Scientist: The target is a haloacid dehalogenase-like hydrolase from Chloroflexota: MSLLLFDVDSTLVNSRGAGRLALARALQAAYGMSGEIEVIPLAGSTDWRAVREALTPAGLSEADIMAGWPEFCRLAPIYLQQTIVERGLDPCPGALELLAALQPAVARNQALLGLVTGNLETTAPVKLRGAGINPAQFRLGGYGSDSGDRNVLPRLAVERAAALTGQSFTGKAVVVIGDTPADIACGQAIGAATVAVATGPYPMDALAAAGADWVFEDLRDTEALLSVLLHDGQKPNGSPCR

The starting minibinder is: GLPDELRQSAINMVELAPYITEEEFINLFGSILEILVKKAREKGYSEEEIEELLEAAPEILKEKLAEFLEEKEKAAQ

A model of the two together, with the target as the first chain:
Amino acid sequence: MSLLLFDVDSTLVNSRGAGRLALARALQAAYGMSGEIEVIPLAGSTDWRAVREALTPAGLSEADIMAGWPEFCRLAPIYLQQTIVERGLDPCPGALELLAALQPAVARNQALLGLVTGNLETTAPVKLRGAGINPAQFRLGGYGSDSGDRNVLPRLAVERAAALTGQSFTGKAVVVIGDTPADIACGQAIGAATVAVATGPYPMDALAAAGADWVFEDLRDTEALLSVLLHDGQKPNGSPCR
Amino acid sequence: GLPDELRQSAINMVELAPYITEEEFINLFGSILEILVKKAREKGYSEEEIEELLEAAPEILKEKLAEFLEEKEKAAQ
């Protein structure tokens, strides 16, 4: 059984700035300020790291940031519901088709779907629902609420998948699908196969240079993606040049 | 229409029941209603369509608040 660990932002959903706006509002409410949230890079980060990077330049200590973090986490999904209505939120190209095409393999216990995301456990499903993606199909995850270190998240997801199924998931039986060098690096940290999509800020050549096992422009080539994702952990020949 | 969009948003909000209070649910519903009215005016919806949303909103809230409270009670068990 393959364990398929999807990132959310710029892999499954395009938030059109709704995510950053929600963080800004939650920061304002929890900390009395939004700090540098409008200028820091969010791609490949975690929400904890983003909050720390936004607030540290304004003079808040680590202890101050930690004290407000529970309230931030409680408010973030509330604001995200609002900002999705304001800004819209779309599935990334091919995401709906790929997830639908994976369902037969899921039904046969040939694949298990999960998330590895910098989002909180409470905000990831809100983004997925906003894009018309049923979050319940993702049976486990590693979330930004679990750790600010993105490299920890795939290990947590694998442990949770093992607890759920009674099976171990190792090496290339685990596939990490994402749009950043950070997604590639966190998959490599556990020896997973890595599938990168150029639907975020990084072009295909940058993702290949980061060491992704496969690089696609987006998720629209359903058949090619199924062949890679349901591959029995064996590394495919070369980068796919569709 | 607009009432269906509000109803769908409220359905999505029920998924937050384990994590938010009844007061926060009600306030969020009101905020979404205000956002939908503002968007509808910017998109050129008629005042009759906007009035339809405002007339439907109390009953939608009543229905979804009942669902929220039921789900919150189940989560506490």

All structures and binding effects here are computed estimates, untested by experiment.

Binder Leu36, in helix 2, rests against target Val85. What's the binding outcome of Leu36Lys?

Colleague: A predicted reduction, so the starting design remains the template for the next mutant. Lys36 still reaches Val85, while binder Lys39 moves its hydrogen bond from the backbone of Val85 to that of target Glu86. A charged side chain probably suits the nonpolar valine less well than leucine does.

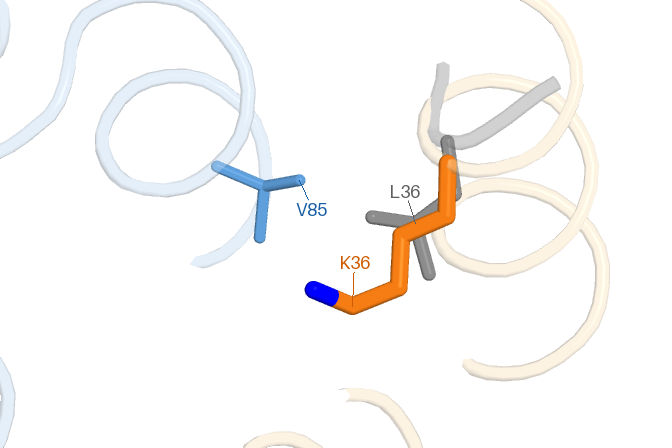
Leu36Lys beside target Val85, with the old side chain gray, the new one orange and target residues blue. Dashes in these pictures mark polar contacts in a single prediction; the discussion ignores those that don't recur across predictions.

Scientist: Binder Glu24, in helix 2, forms a salt bridge with target Arg74 and touches Ile78. Can I order Glu24Pro with Leu36Met, at the Val85 contact, without worrying about losing binding?

Colleague: No, predicted binding drops sharply, and no reliable bound arrangement emerges. Proline removes the charge and could disturb the helix, though the two replacements can't be judged separately.

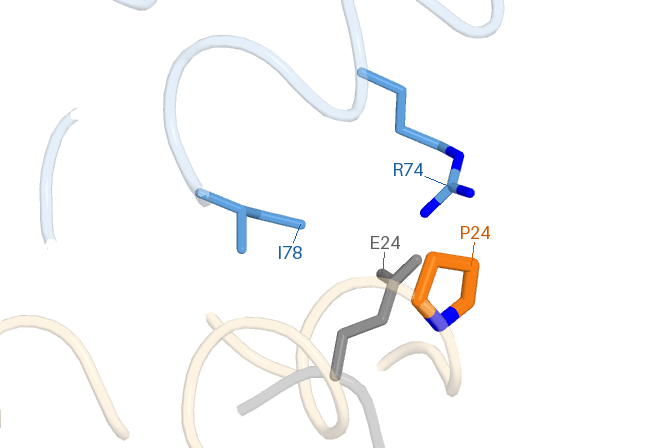
Glu24Pro, superimposed on the template's pose, with target Arg74 and Ile78.

Scientist: Binder Leu28, in helix 2, nestles against target Ile78, Gln81 and Gln82. Predict the effect of Leu28Pro on complex formation.

Colleague: It is predicted to be strongly disfavoured, with no dependable placement of the binder. Proline likely both strips away central packing and interrupts the helix's backbone hydrogen bonds.

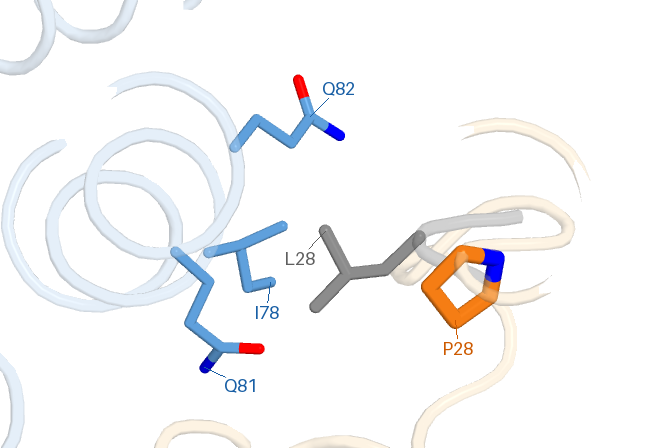
Leu28Pro with target Ile78, Gln81 and Gln82.

Scientist: Binder Met13, in helix 1, just grazes target Gln81. Does Met13His make a better or a worse binder?

Colleague: A much worse one, by prediction. Yet His13 sits more fully against Gln81, and binder Ile32 gains contact with target Gln82. The contacts don't explain the loss.

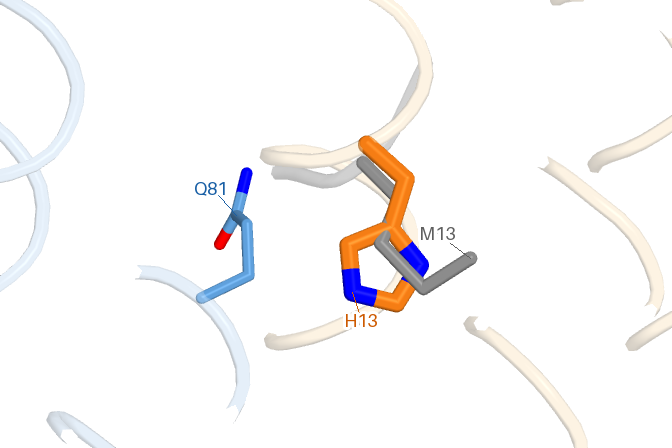
Met13His beside target Gln81.

Scientist: Binder Ser31, in helix 2, lies against target Gln82. What's the binding outcome of Ser31Asn?

Colleague: A predicted improvement, and this mutant becomes the template. Asn31 only brushes Gln82, and binder Leu16 loses contact with target Pro77. An amide may suit the neighbouring glutamine, but these contacts offer no clear explanation.

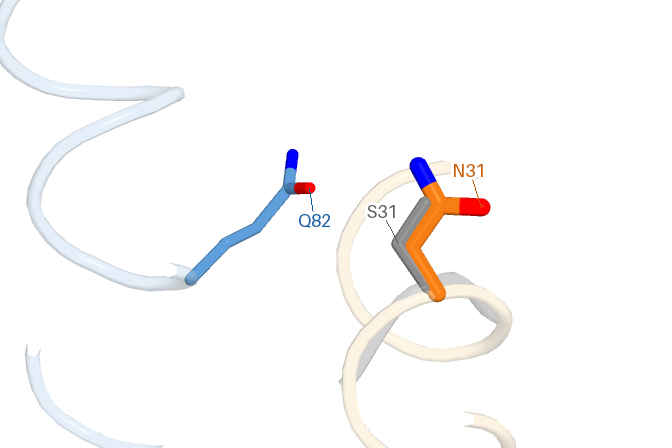
Ser31Asn beside target Gln82.

Scientist: Binder Ile32, also in helix 2, presses on target Val85. Can I order Ile32Val without losing binding?

Colleague: No, binding is expected to drop. Val32 only skims target Gln81 and Val85, and binder Tyr19 leaves target Thr122. Binder Gln8 and Ile11 gain contacts with target Arg129, and binder Asn12 hydrogen-bonds to Gln81, but these apparently can't offset the shorter side chain's looser packing.

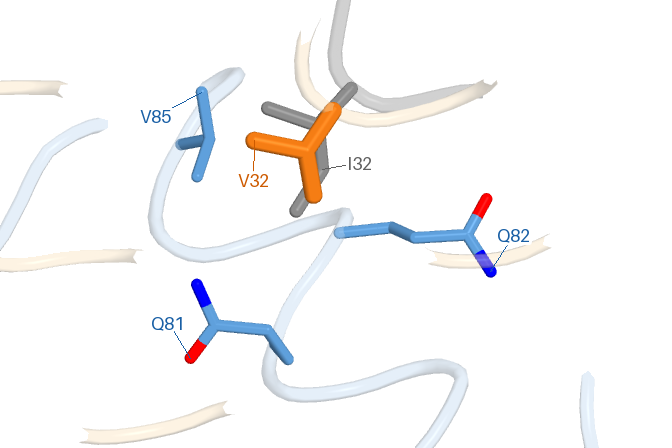
Ile32Val with target Gln81, Gln82 and Val85.

Scientist: The template's Asn31 lightly touches target Gln82. Predict how Asn31Lys affects complex formation.

Colleague: It is predicted to be disfavoured, so Asn31 stays. Lys31 lies more fully against Gln82. Target Arg129 gains contacts with binder Ile11 and Asn12 but loses its packing with binder Glu15. Perhaps a long, charged side chain suits position 31 less than a compact amide.

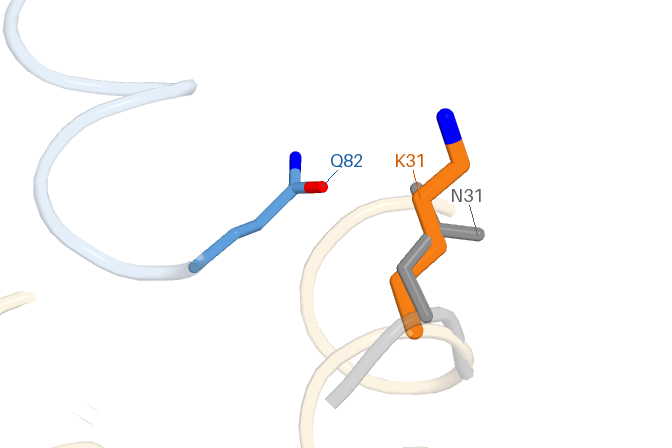
Asn31Lys beside target Gln82.

Scientist: Binder Glu24 pairs with target Arg74. Would Glu24Arg give a better or a worse binder?

Colleague: A far worse one in the predictions, without a convincing docked position. The replacement puts a positive charge opposite Arg74, probably turning attraction into repulsion.

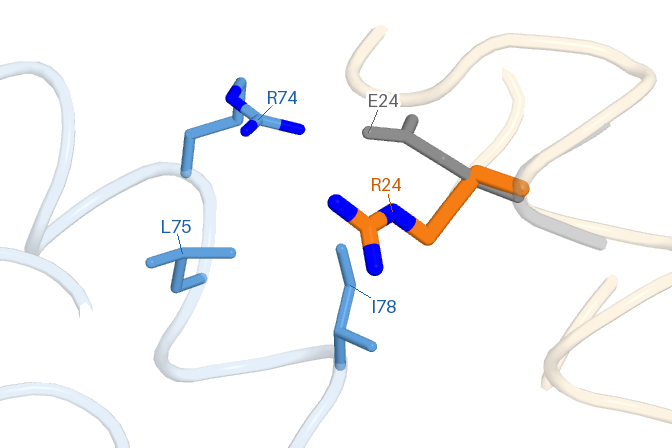
Glu24Arg with target Arg74, Leu75 and Ile78.

Scientist: Back at binder Ile32, which leans on target Val85, what's the binding outcome of Ile32Ser?

Colleague: A large predicted reduction. Ser32 still touches Val85, but binder Leu28 loses target Gln81. Binder Ser9 gains a hydrogen bond to Gln81, and binder Leu16 regains target Pro77. Even so, small, polar serine is presumably a poor substitute for isoleucine's hydrophobic bulk.

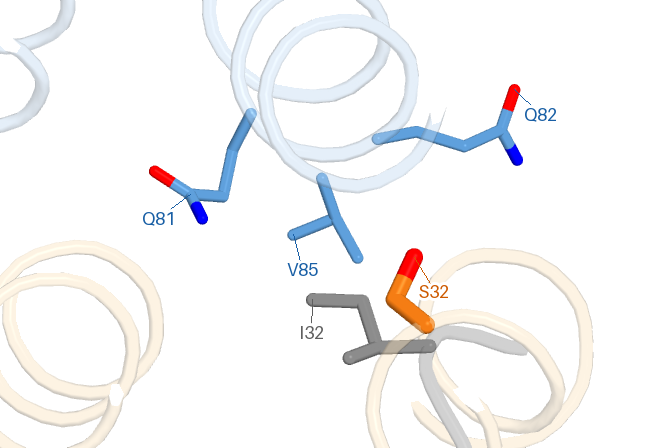
Ile32Ser with target Gln81, Gln82 and Val85.

Scientist: Binder Lys39, in helix 2, hydrogen-bonds to the backbone of target Val85 and rests on Glu86. Can I order Lys39Ala without worrying about binding?

Colleague: No, modelled binding falls steeply. Ala39 makes no lasting contact with the target. Lysine's reach and its amino group, which can donate hydrogen bonds to carbonyls at the end of the target helix, probably both matter.

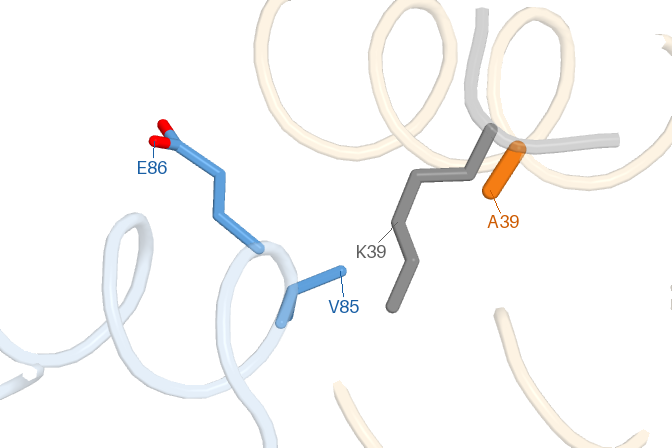
Lys39Ala with target Val85 and Glu86.

Scientist: Binder Glu15, in helix 1, lies against target Arg129 and forms a salt bridge with it. Binder Ala17, in the following loop, has no consistent target contact. Predict the effect of Glu15Tyr plus Ala17Pro on complex formation.

Colleague: It is predicted to be favoured, and both replacements enter the template. Tyr15 keeps the packing against Arg129 without the salt bridge, and Pro17 meets target Pro77 and Thr122. Binder Leu16 regains Pro77, while binder Tyr19 hydrogen-bonds to the backbone of target Cys73 and Arg74. Proline may steady the loop and tyrosine may offer arginine a broad surface, but neither can be credited alone.

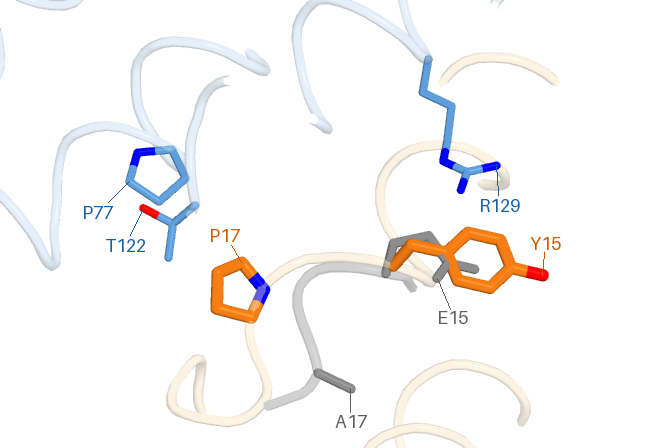
Glu15Tyr and Ala17Pro with target Pro77, Thr122 and Arg129.

Scientist: Binder Asn31 still only grazes target Gln82. Does Asn31Leu make the binder better or worse?

Colleague: Worse, according to the prediction. Leu31 makes the same faint contact. Since the two residues are similar in size, asparagine's polarity may be what suits this spot.

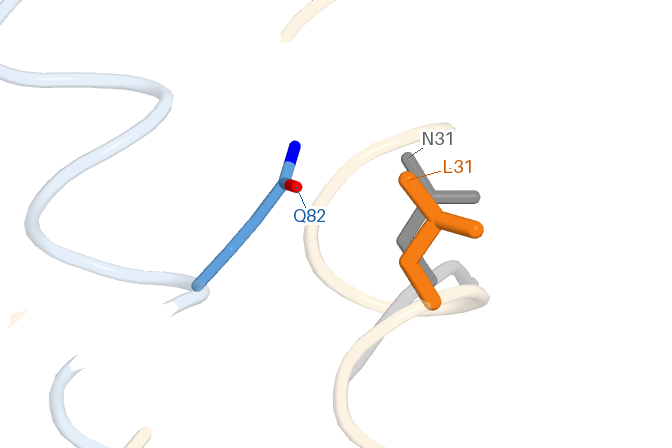
Asn31Leu beside target Gln82.

Scientist: Binder Lys39 now hydrogen-bonds to the backbone of both target Val85 and Glu86. What's the binding outcome of Lys39Asp?

Colleague: A large computed reduction. The binder shifts, and Asp39 lies near the likewise negative target Glu159. Binder Asn12 loses target Arg129, and binder Tyr19 loses its bond to target Arg74. Aspartate can't donate lysine's hydrogen bonds, and repulsion probably adds to the cost.

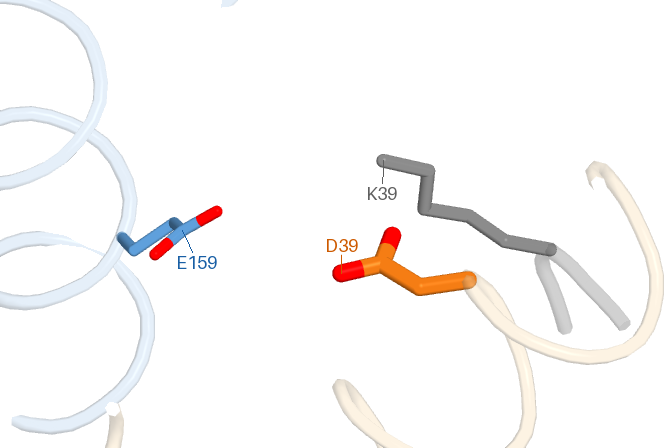
Lys39Asp near target Glu159, with the template superimposed on the mutant's pose.

Scientist: Binder Lys64, in helix 3, has no persistent contact with the target. Can I order Lys64Ser without losing binding?

Colleague: Yes, binding is predicted to improve, making this the template. Ser64 doesn't engage the target either, but binder Asn31 gains a hydrogen bond to target Gln82. Any effect seems indirect, and the contacts don't reveal how it arises.

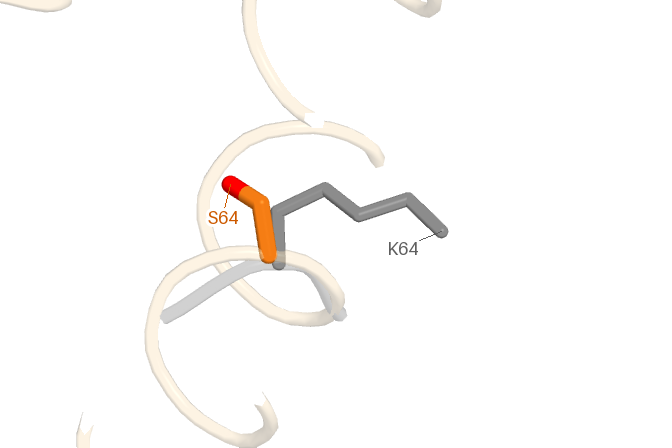
Lys64Ser, with no target residue near enough to be drawn.

Scientist: In this template, binder Glu24 keeps its salt bridge to target Arg74. Predict what Glu24Ile does to complex formation.

Colleague: It is predicted to be heavily disfavoured. Ile24 scarcely reaches target Arg74 and Ile78, and binder Asn31 loses its bond to target Gln82. Removing the negative charge appears costly even without reversing it.

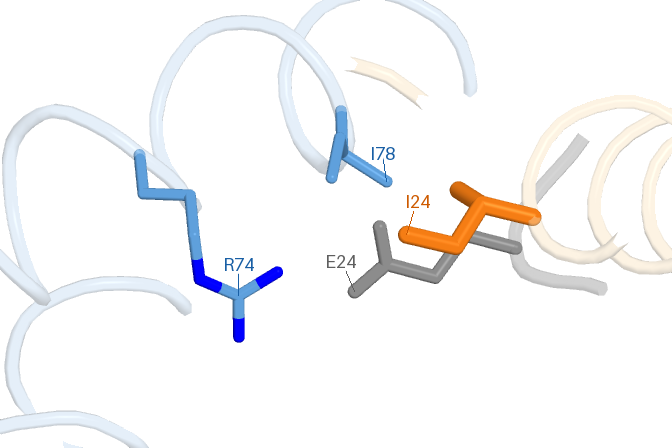
Glu24Ile with target Arg74 and Ile78.

Scientist: And does Glu24Lys, at that same salt bridge with target Arg74, give a better or a worse binder?

Colleague: A much worse binder is predicted, and it can't be placed with confidence. Like arginine, lysine probably repels Arg74.

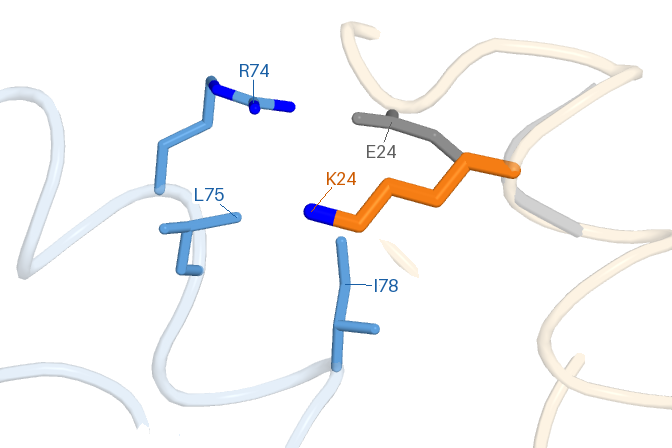
Glu24Lys, superimposed on the template's pose, with target Arg74, Leu75 and Ile78.

Scientist: Binder Leu28 contacts target Ile78, Gln81 and Gln82, and binder Ile32 contacts target Val85. What's the binding outcome of Leu28Ile with Ile32Tyr?

Colleague: A large predicted reduction, with no trustworthy complex to inspect. Isoleucine branches closer to the backbone than leucine, and tyrosine adds considerable bulk. Either or both could spoil the fit against the target helix.

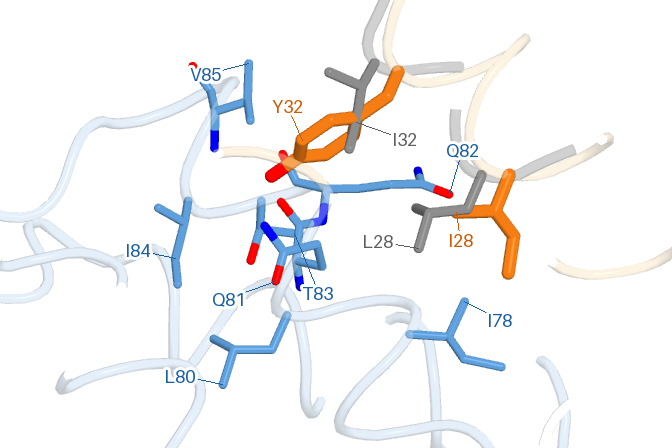
Leu28Ile and Ile32Tyr, superimposed on the template's pose, with target Ile78, Gln81, Gln82, Val85 and their neighbours.

Scientist: Which design is best overall?

Colleague: The template carrying Glu15Tyr, Ala17Pro, Ser31Asn and Lys64Ser. It is predicted to bind far better than the starting design, with a confidently modelled interface.

Its sequence is: GLPDELRQSAINMVYLPPYITEEEFINLFGNILEILVKKAREKGYSEEEIEELLEAAPEILKESLAEFLEEKEKAAQ

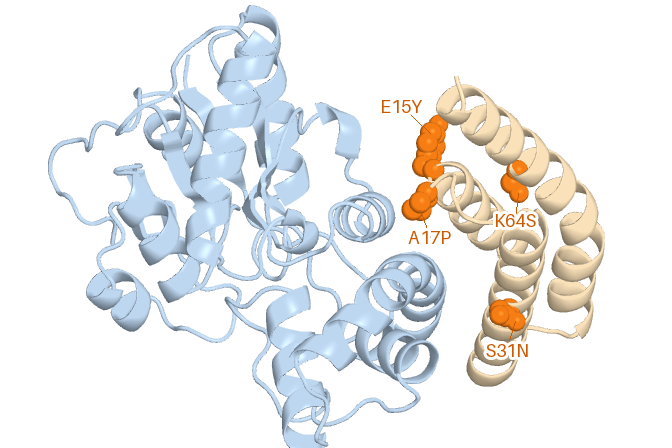
The final complex, with the target pale blue, the binder pale orange and side chains that differ from the start as orange spheres.

Scientist: What does this target want from a binder?

Colleague: The predictions favour a binder helix with a hydrophobic middle and a charged anchor toward each end. Binder Glu24 supplies a negative charge for target Arg74, and binder Lys39 supplies a long hydrogen-bond donor for the backbone of target Val85 and Glu86. Between them, binder Leu28, Ile32, Ile35 and Leu36 cover the target's Ile78 and Val85, although Ile35's role rests on contacts alone. At binder position 31, facing target Gln82, asparagine is preferred to serine, lysine or leucine.

Alongside that helix, the predictions favour binder Tyr15 and Pro17 as a pair, against target Arg129, Pro77 and Thr122, with binder Tyr19 bonding to the target backbone. They also favour methionine over histidine at binder position 13 and serine over lysine at 64, for unclear reasons.

They argue against removing or reversing either anchor's charge, putting proline in helix 2, shrinking Ile32, placing lysine at position 36, or combining Leu28Ile with Ile32Tyr. Extra contacts alone are a poor guide, since several mutants gain them while their predicted binding falls.